Target, a DUF6922 domain-containing protein from Sporomusaceae: MAQARLPERMKRLFWDVDFASVNCHLHRDFIVERVLNMGDMEDLAWLWRTFTAAEICQVVRTSRRLTKKTARCWQAFFGLAEEEMACFGRYSTQIDGIY

Starting nanobody (VHH): QVQLQESGGGLVQAGSSLRLACAATGSISGINVMGWYRQAPGKQRGMVAIILRSGTISYADSVKGRFTISRDNAKNTVYLQMNSLKPEDTATYYCHASQLGSVGGRLRFADYWGQGTQVTVSS

Predicted structure:
Amino acid sequence: MAQARLPERMKRLFWDVDFASVNCHLHRDFIVERVLNMGDMEDLAWLWRTFTAAEICQVVRTSRRLTKKTARCWQAFFGLAEEEMACFGRYSTQIDGIY
Amino acid sequence: QVQLQESGGGLVQAGSSLRLACAATGSISGINVMGWYRQAPGKQRGMVAIILRSGTISYADSVKGRFTISRDNAKNTVYLQMNSLKPEDTATYYCHASQLGSVGGRLRFADYWGQGTQVTVSS
């Protein structure tokens, strides 16, 4: 069975969330955003083992919740134009109860 | 709170198509995934198809190539196009949403379910 829960080490990145409610399959976008914004190299290694590069890139392209520093880092990594990323758009951003 | 309203179920012959719709209303901010689950009598409820906020889609193996999930963000509605229906697809189909909300100053993912719509496929 595919793992539905995050490694216990990850609890420290989700201090503001009921950790038991977080599911790897359902909440992929949220998890990827948090790890890209706040994770260390070990967390990043886990992320790349758990999700494909295409899945991670899709989050980078579509997220409006990456910090500017994080967005620029991953823009460079994936070779993305600013126009391909929601974080650099001029539209209004509504925070959905999280970052 | 989120209310989910399904429509489009019915009785059809094997090989036919149906299209289910699920409209989300209420306090819908923070919904990060919507999808369809189904439950036949005597079986556990199982995932059929989900679509994430990013647009990423996942299907159960038993429906790949026959079912297509899609989303209309303007209407806050997800659809399940079900082609080449088989008797094994007979089940109650439930719309599901997961929403990140605040409870007592702490964030929590909450699950919402529709009341279900019956799909019956006769041979």

The site centred on a target helix bearing His27, Arg28, Asp29, Phe30 and Glu33, flanked by the stretch from Asp16 to Leu26 and by Gln58 and Arg65. The nanobody's CDR2 lay by Arg28, Asp29 and Glu33, while CDR3 ran from His27 and Phe30 to Asp16. Residues are numbered sequentially along each chain, not by an antibody scheme. Every structure here was computed, and every binding outcome was inferred from those models without measurement. Swapped residues are the nanobody's, and the residues they touch are the target's.

F109V replaced a CDR3 phenylalanine that rested against Ser21, Val22, His27 and Phe30 and hydrogen-bonded to Ser21 through its backbone. The swap was predicted to weaken binding greatly. The variant could not be placed reliably on the target, perhaps because valine is too short to span the surface the ring covered.

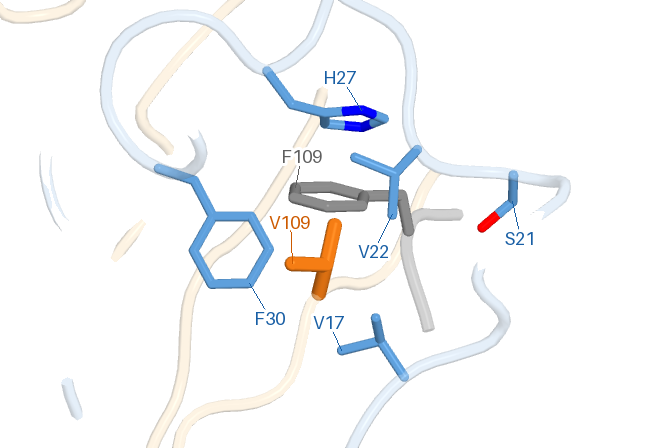
F109V beside target Ser21, Val22, His27 and Phe30, with the old side chain gray, the new one orange and target residues blue. Here and below, any dashes link polar atoms that lie close in one sampled model; a bond that most other predictions lack is treated as absent in the text.

S58D changed a CDR2 serine that had no lasting contact with the target. It was predicted to strengthen binding and became the running best. Asp58 formed a hydrogen bond to His25 and a salt bridge with Arg28, so the gain probably came from putting a carboxylate within reach of unused partners.

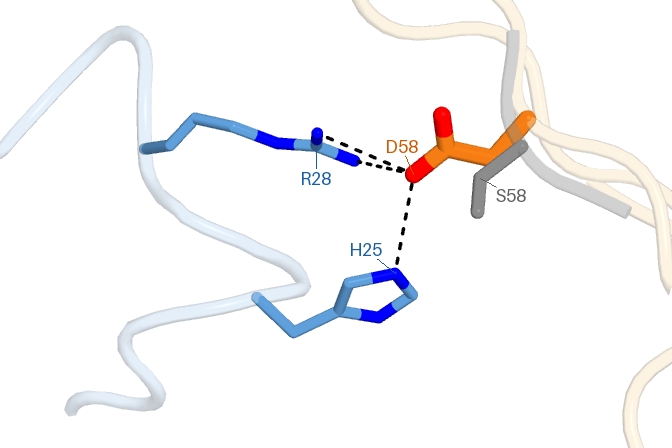
S58D with target His25 and Arg28.

In CDR1, I28T altered an isoleucine that did not consistently touch the target. Predicted binding was essentially unchanged, and the swap was not kept. Threonine found no regular partner either.

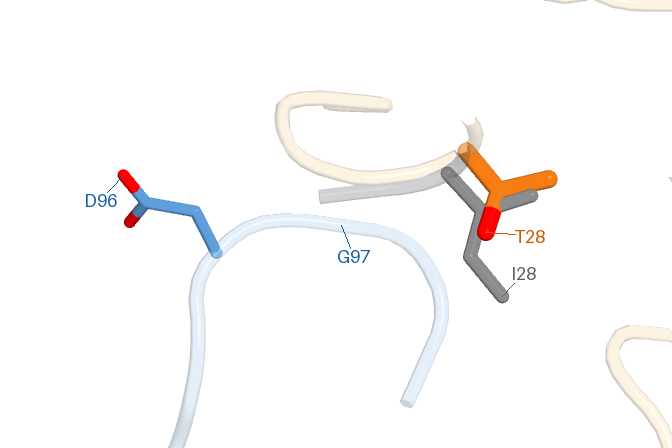
I28T near target Asp96 and Gly97.

F109Y added a hydroxyl to the ring lying against Ser21, Val22, His27 and Phe30. The result was a large predicted loss, with no dependable model of the complex. The spot may lack room for the hydroxyl, or a partner to repay its burial.

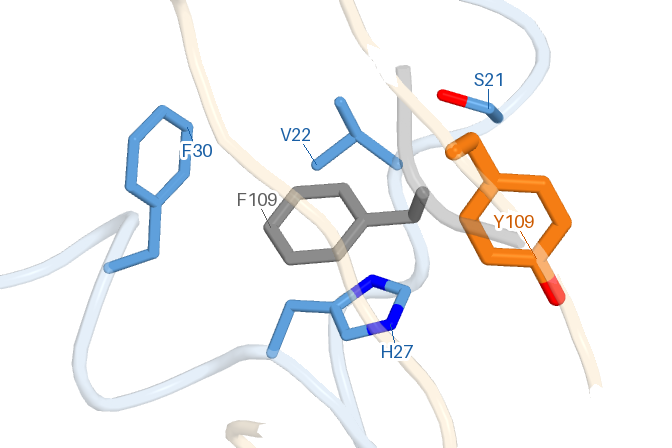
F109Y laid onto the earlier design's pose, with target Ser21, Val22, His27 and Phe30.

I28V shortened Ile28, which still lacked a steady partner. The prediction hardly moved, and isoleucine stayed. Valine also remained free of the target, suggesting that this position contributed little in that design.

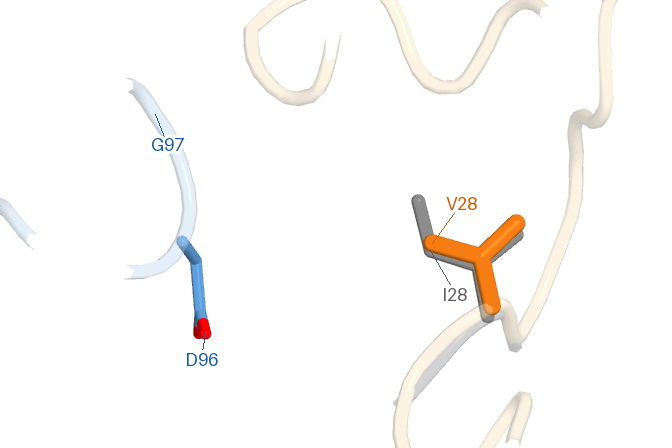
I28V near target Asp96 and Gly97.

S98Q lengthened a CDR3 serine that hydrogen-bonded to His27. This was predicted to diminish binding sharply, and no trustworthy pose emerged. Glutamine can also form hydrogen bonds, but its longer side chain probably did not fit where the serine hydroxyl had.

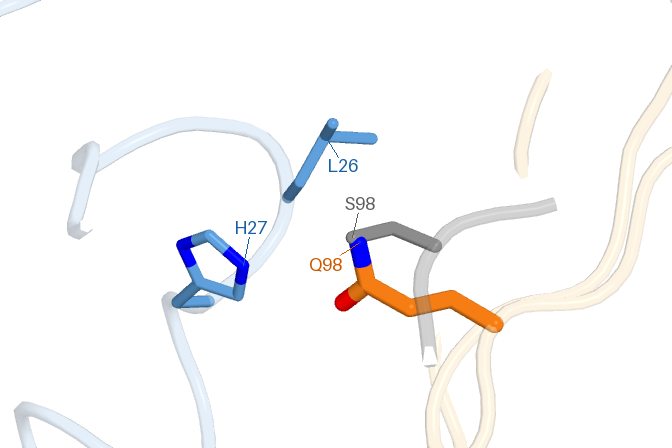
S98Q with target Leu26 and His27.

S54Y replaced a CDR2 serine that hydrogen-bonded to Asp29 through both side chain and backbone, and to Gln58 through its backbone. The variant was predicted to weaken binding. Tyr54 lay against Asp29, Glu33, Thr62 and Ser63, hydrogen-bonded to Glu33 and kept the Gln58 bond, while Phe109 reached Val17. The hydrogen bonds to Asp29 were gone, however, and the broader contact apparently did not make up for them.

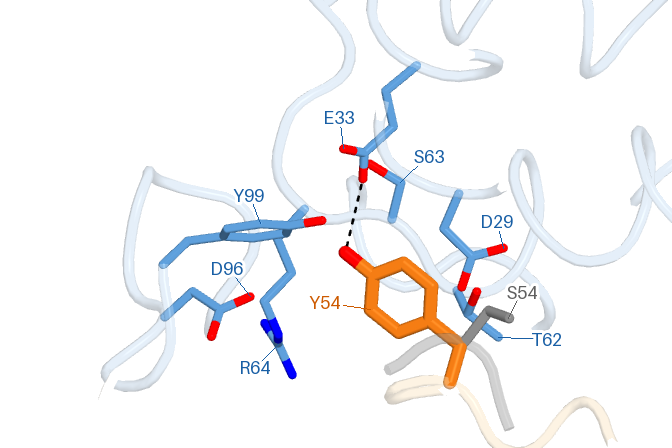
S54Y with target Asp29, Glu33, Thr62 and Ser63.

S98V exchanged the hydroxyl bonded to His27 for a branched, nonpolar group. A large predicted loss followed, and the nanobody's placement became uncertain. Valine cannot make the side-chain hydrogen bond, and its extra bulk may have crowded the histidine.

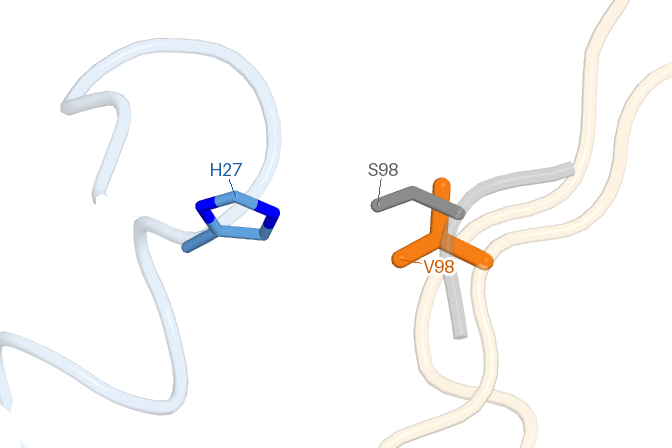
S98V with target His27.

L52R put a positive charge on a CDR2 position where leucine had leaned on Arg28 and Asp29. It was predicted to boost binding and joined S58D in the running best. Arg52 hydrogen-bonded to the backbone of His25 and Leu26, and Thr56 settled against Gln58. Backbone carbonyls are good acceptors for arginine, and these bonds seemingly outweighed both the nearby like charge of Arg28 and the loss of Ser54's backbone bonds to Asp29 and Gln58.

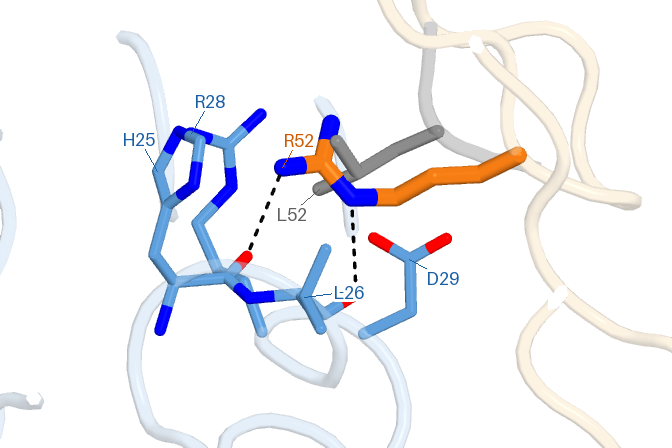
L52R with target His25, Leu26, Arg28 and Asp29.

G30N added a side chain to a CDR1 glycine that only grazed Tyr99. The swap was predicted to leave binding about the same and was set aside. Asn30 made no persistent contact, so its amide apparently had nothing to add.

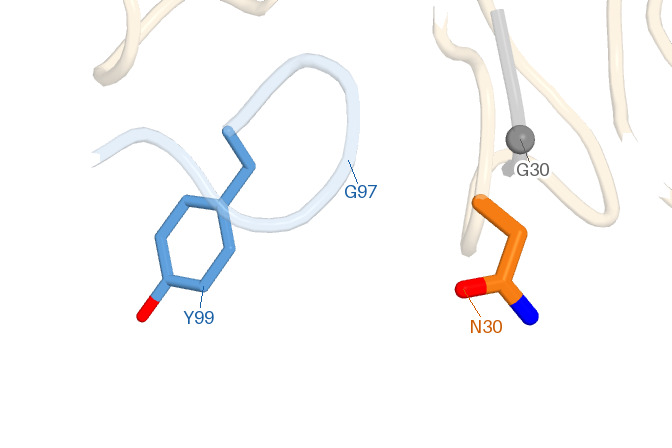
G30N near target Gly97 and Tyr99.

L100I moved the branch point of a CDR3 leucine that touched Tyr99 in the running best and had touched Phe30 at the start. Binding was predicted to weaken greatly. Ile100 lay against Phe30 in a shifted pose. Hydrogen bonds were lost from Ser98 to His27, Leu107 to Asp18 and Arg52 to Leu26, although Asn32 bonded to Leu26 and Ser54 recovered its backbone bonds. Branching next to the backbone may have disturbed the loop, making leucine's shape matter as well as its hydrophobicity.

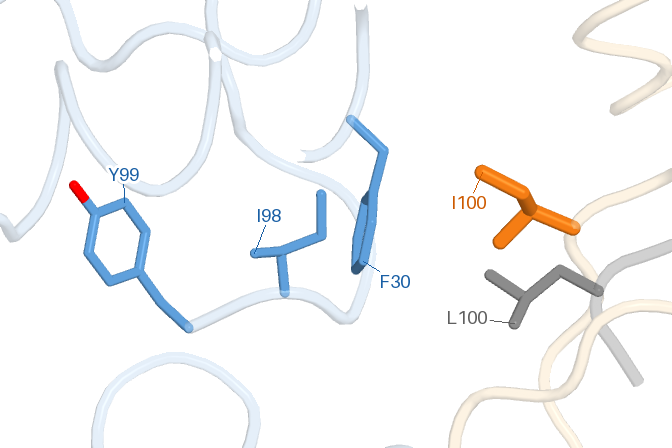
L100I with target Phe30, Ile98 and Tyr99.

H96F replaced a histidine at the base of CDR3 that brushed Leu26. There was no appreciable predicted change, so histidine was retained. Phe96 made fuller contact with Leu26, and the contacts do not explain why this brought no benefit.

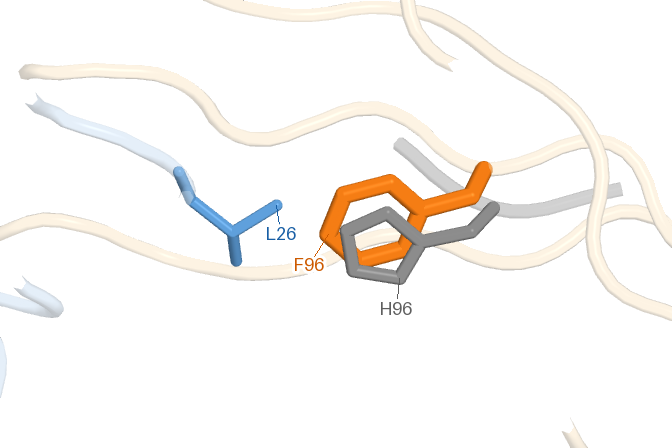
H96F with target Leu26.

F109G removed the side chain that now covered Val17, Ser21, Val22, His27 and Phe30. This was predicted to diminish binding. Glycine only skimmed Asp18 and Ser21, and the pose moved. Leu107 lost its backbone pairing with Asp16 and Asp18, and Arg106 no longer rested on Val17, while Asn32, Arg52 and Arg53 picked up contacts elsewhere. The ring therefore seemed to hold the neighbouring stretch of CDR3 in place.

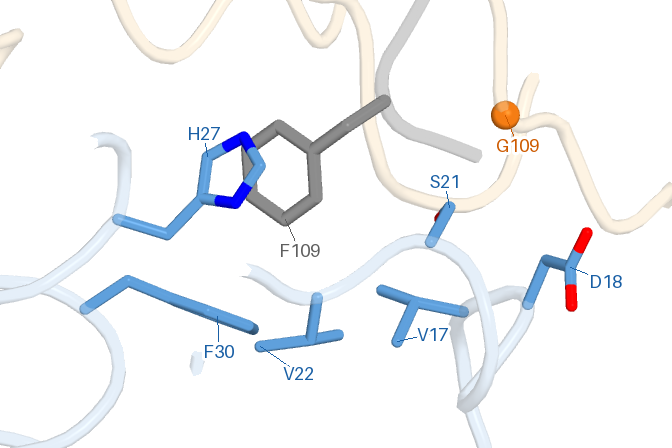
F109G with target Val17, Asp18, Ser21, Val22, His27 and Phe30.

F109S put a small polar residue in place of the same ring, in the patch between Val17 and Phe30. The predicted loss was large. Ser109 hydrogen-bonded to Ser21, but the Leu107 pairing and the Arg106 packing again disappeared, despite added CDR2 contacts with Asp29 and Arg65. A hydroxyl probably could not replace the nonpolar surface, though the contacts do not show why serine fared worse than glycine.

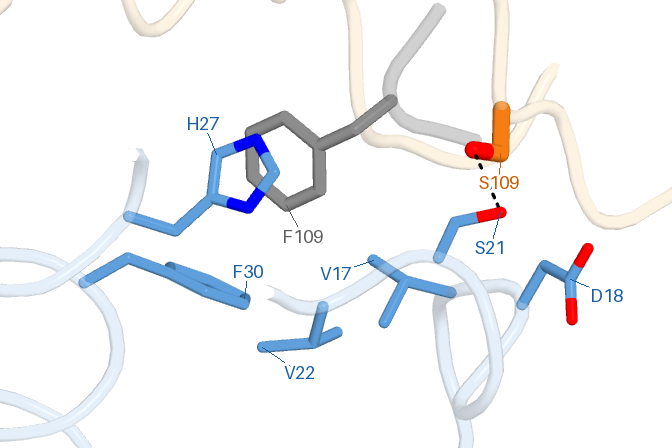
F109S with target Val17, Asp18, Ser21, Val22, His27 and Phe30.

L100N substituted an amide of similar size for the leucine against Tyr99. It was predicted to weaken binding severely and gave no credible pose. Together with L100I, this suggested that the position needed both a nonpolar side chain and leucine's shape.

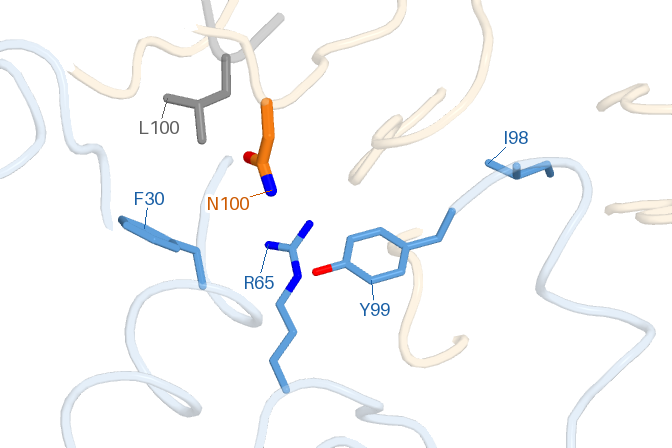
L100N with target Phe30, Arg65, Ile98 and Tyr99.

S98I placed a bulky hydrocarbon at the serine bonded to His27. A large predicted loss resulted, again without a reliable complex. Every replacement tried here was larger than serine, consistent with a tight space that suited a small hydroxyl.

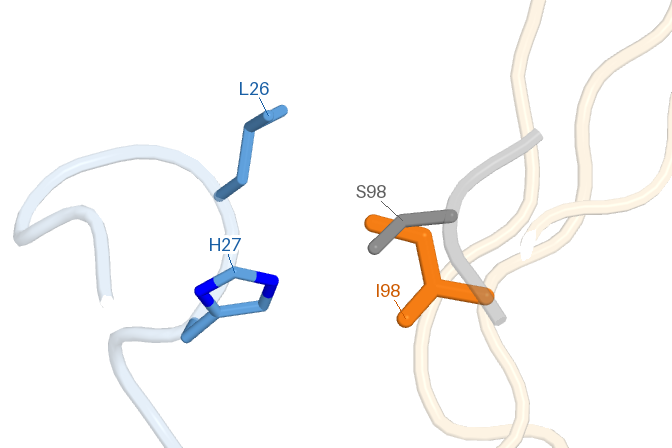
S98I with target Leu26 and His27.

N32E introduced a negative charge at a CDR1 asparagine that lightly touched His27. It was predicted to strengthen binding and was carried forward. Glu32 formed a salt bridge with Arg65, Arg53 regained its salt bridge with Glu33, and Ser54 recovered its backbone bonds to Asp29 and Gln58. These gains likely outweighed repulsion from nearby Asp29, and the new acid may also have eased the approach of Arg53 to Arg65.

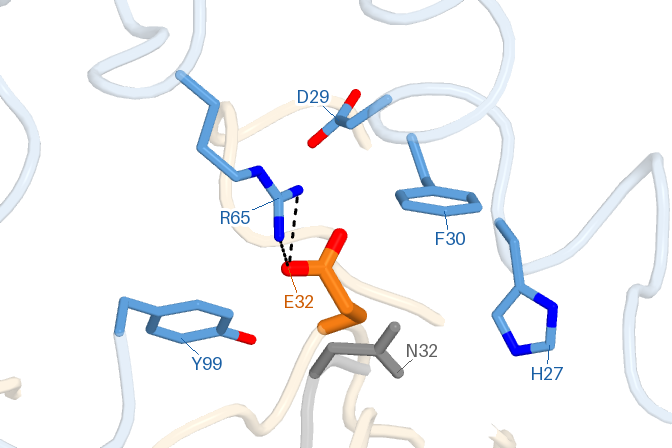
N32E with target His27, Asp29, Phe30, Arg65 and Tyr99.

The best design overall combined S58D, L52R and N32E, with a large predicted gain over the start: QVQLQESGGGLVQAGSSLRLACAATGSISGIEVMGWYRQAPGKQRGMVAIIRRSGTIDYADSVKGRFTISRDNAKNTVYLQMNSLKPEDTATYYCHASQLGSVGGRLRFADYWGQGTQVTVSS

Its interface was modelled with confidence. Asp58 and Arg52 both still hydrogen-bonded to His25, although the Asp58 salt bridge with Arg28 and the Arg52 bond to Leu26 no longer appeared. The target's tail, from Ile95 to Tyr99, lay against CDR1, CDR2 and framework residues Arg71, Asn73 and Asn76.

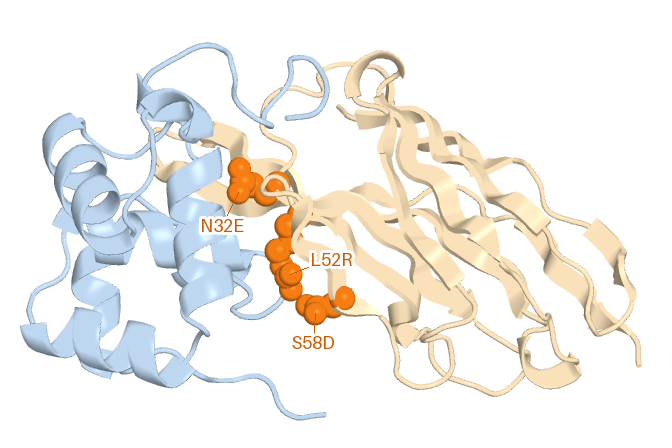
The final complex, with the target pale blue, the nanobody pale orange and side chains that differ from the start as orange spheres.

The predictions favored a CDR3 that kept its close fit: Phe109 against target Val22, His27 and Phe30, a small hydroxyl at 98 for His27, and leucine at 100 by Phe30 and Tyr99. The backbone pairing of Leu107 with Asp16 and Asp18 appeared to depend on that fit. Around this core they favored charged side chains with partners in reach, namely an acid at 58 for His25, arginine at 52 for the backbone there, and an acid at 32 for Arg65. Serine at 54 suited Asp29, while the swaps tried at 28, 30 and 96 made little difference. The changes they disfavored were shrinking or hydroxylating Phe109, enlarging Ser98 or Ser54, and giving position 100 a polar or β-branched side chain.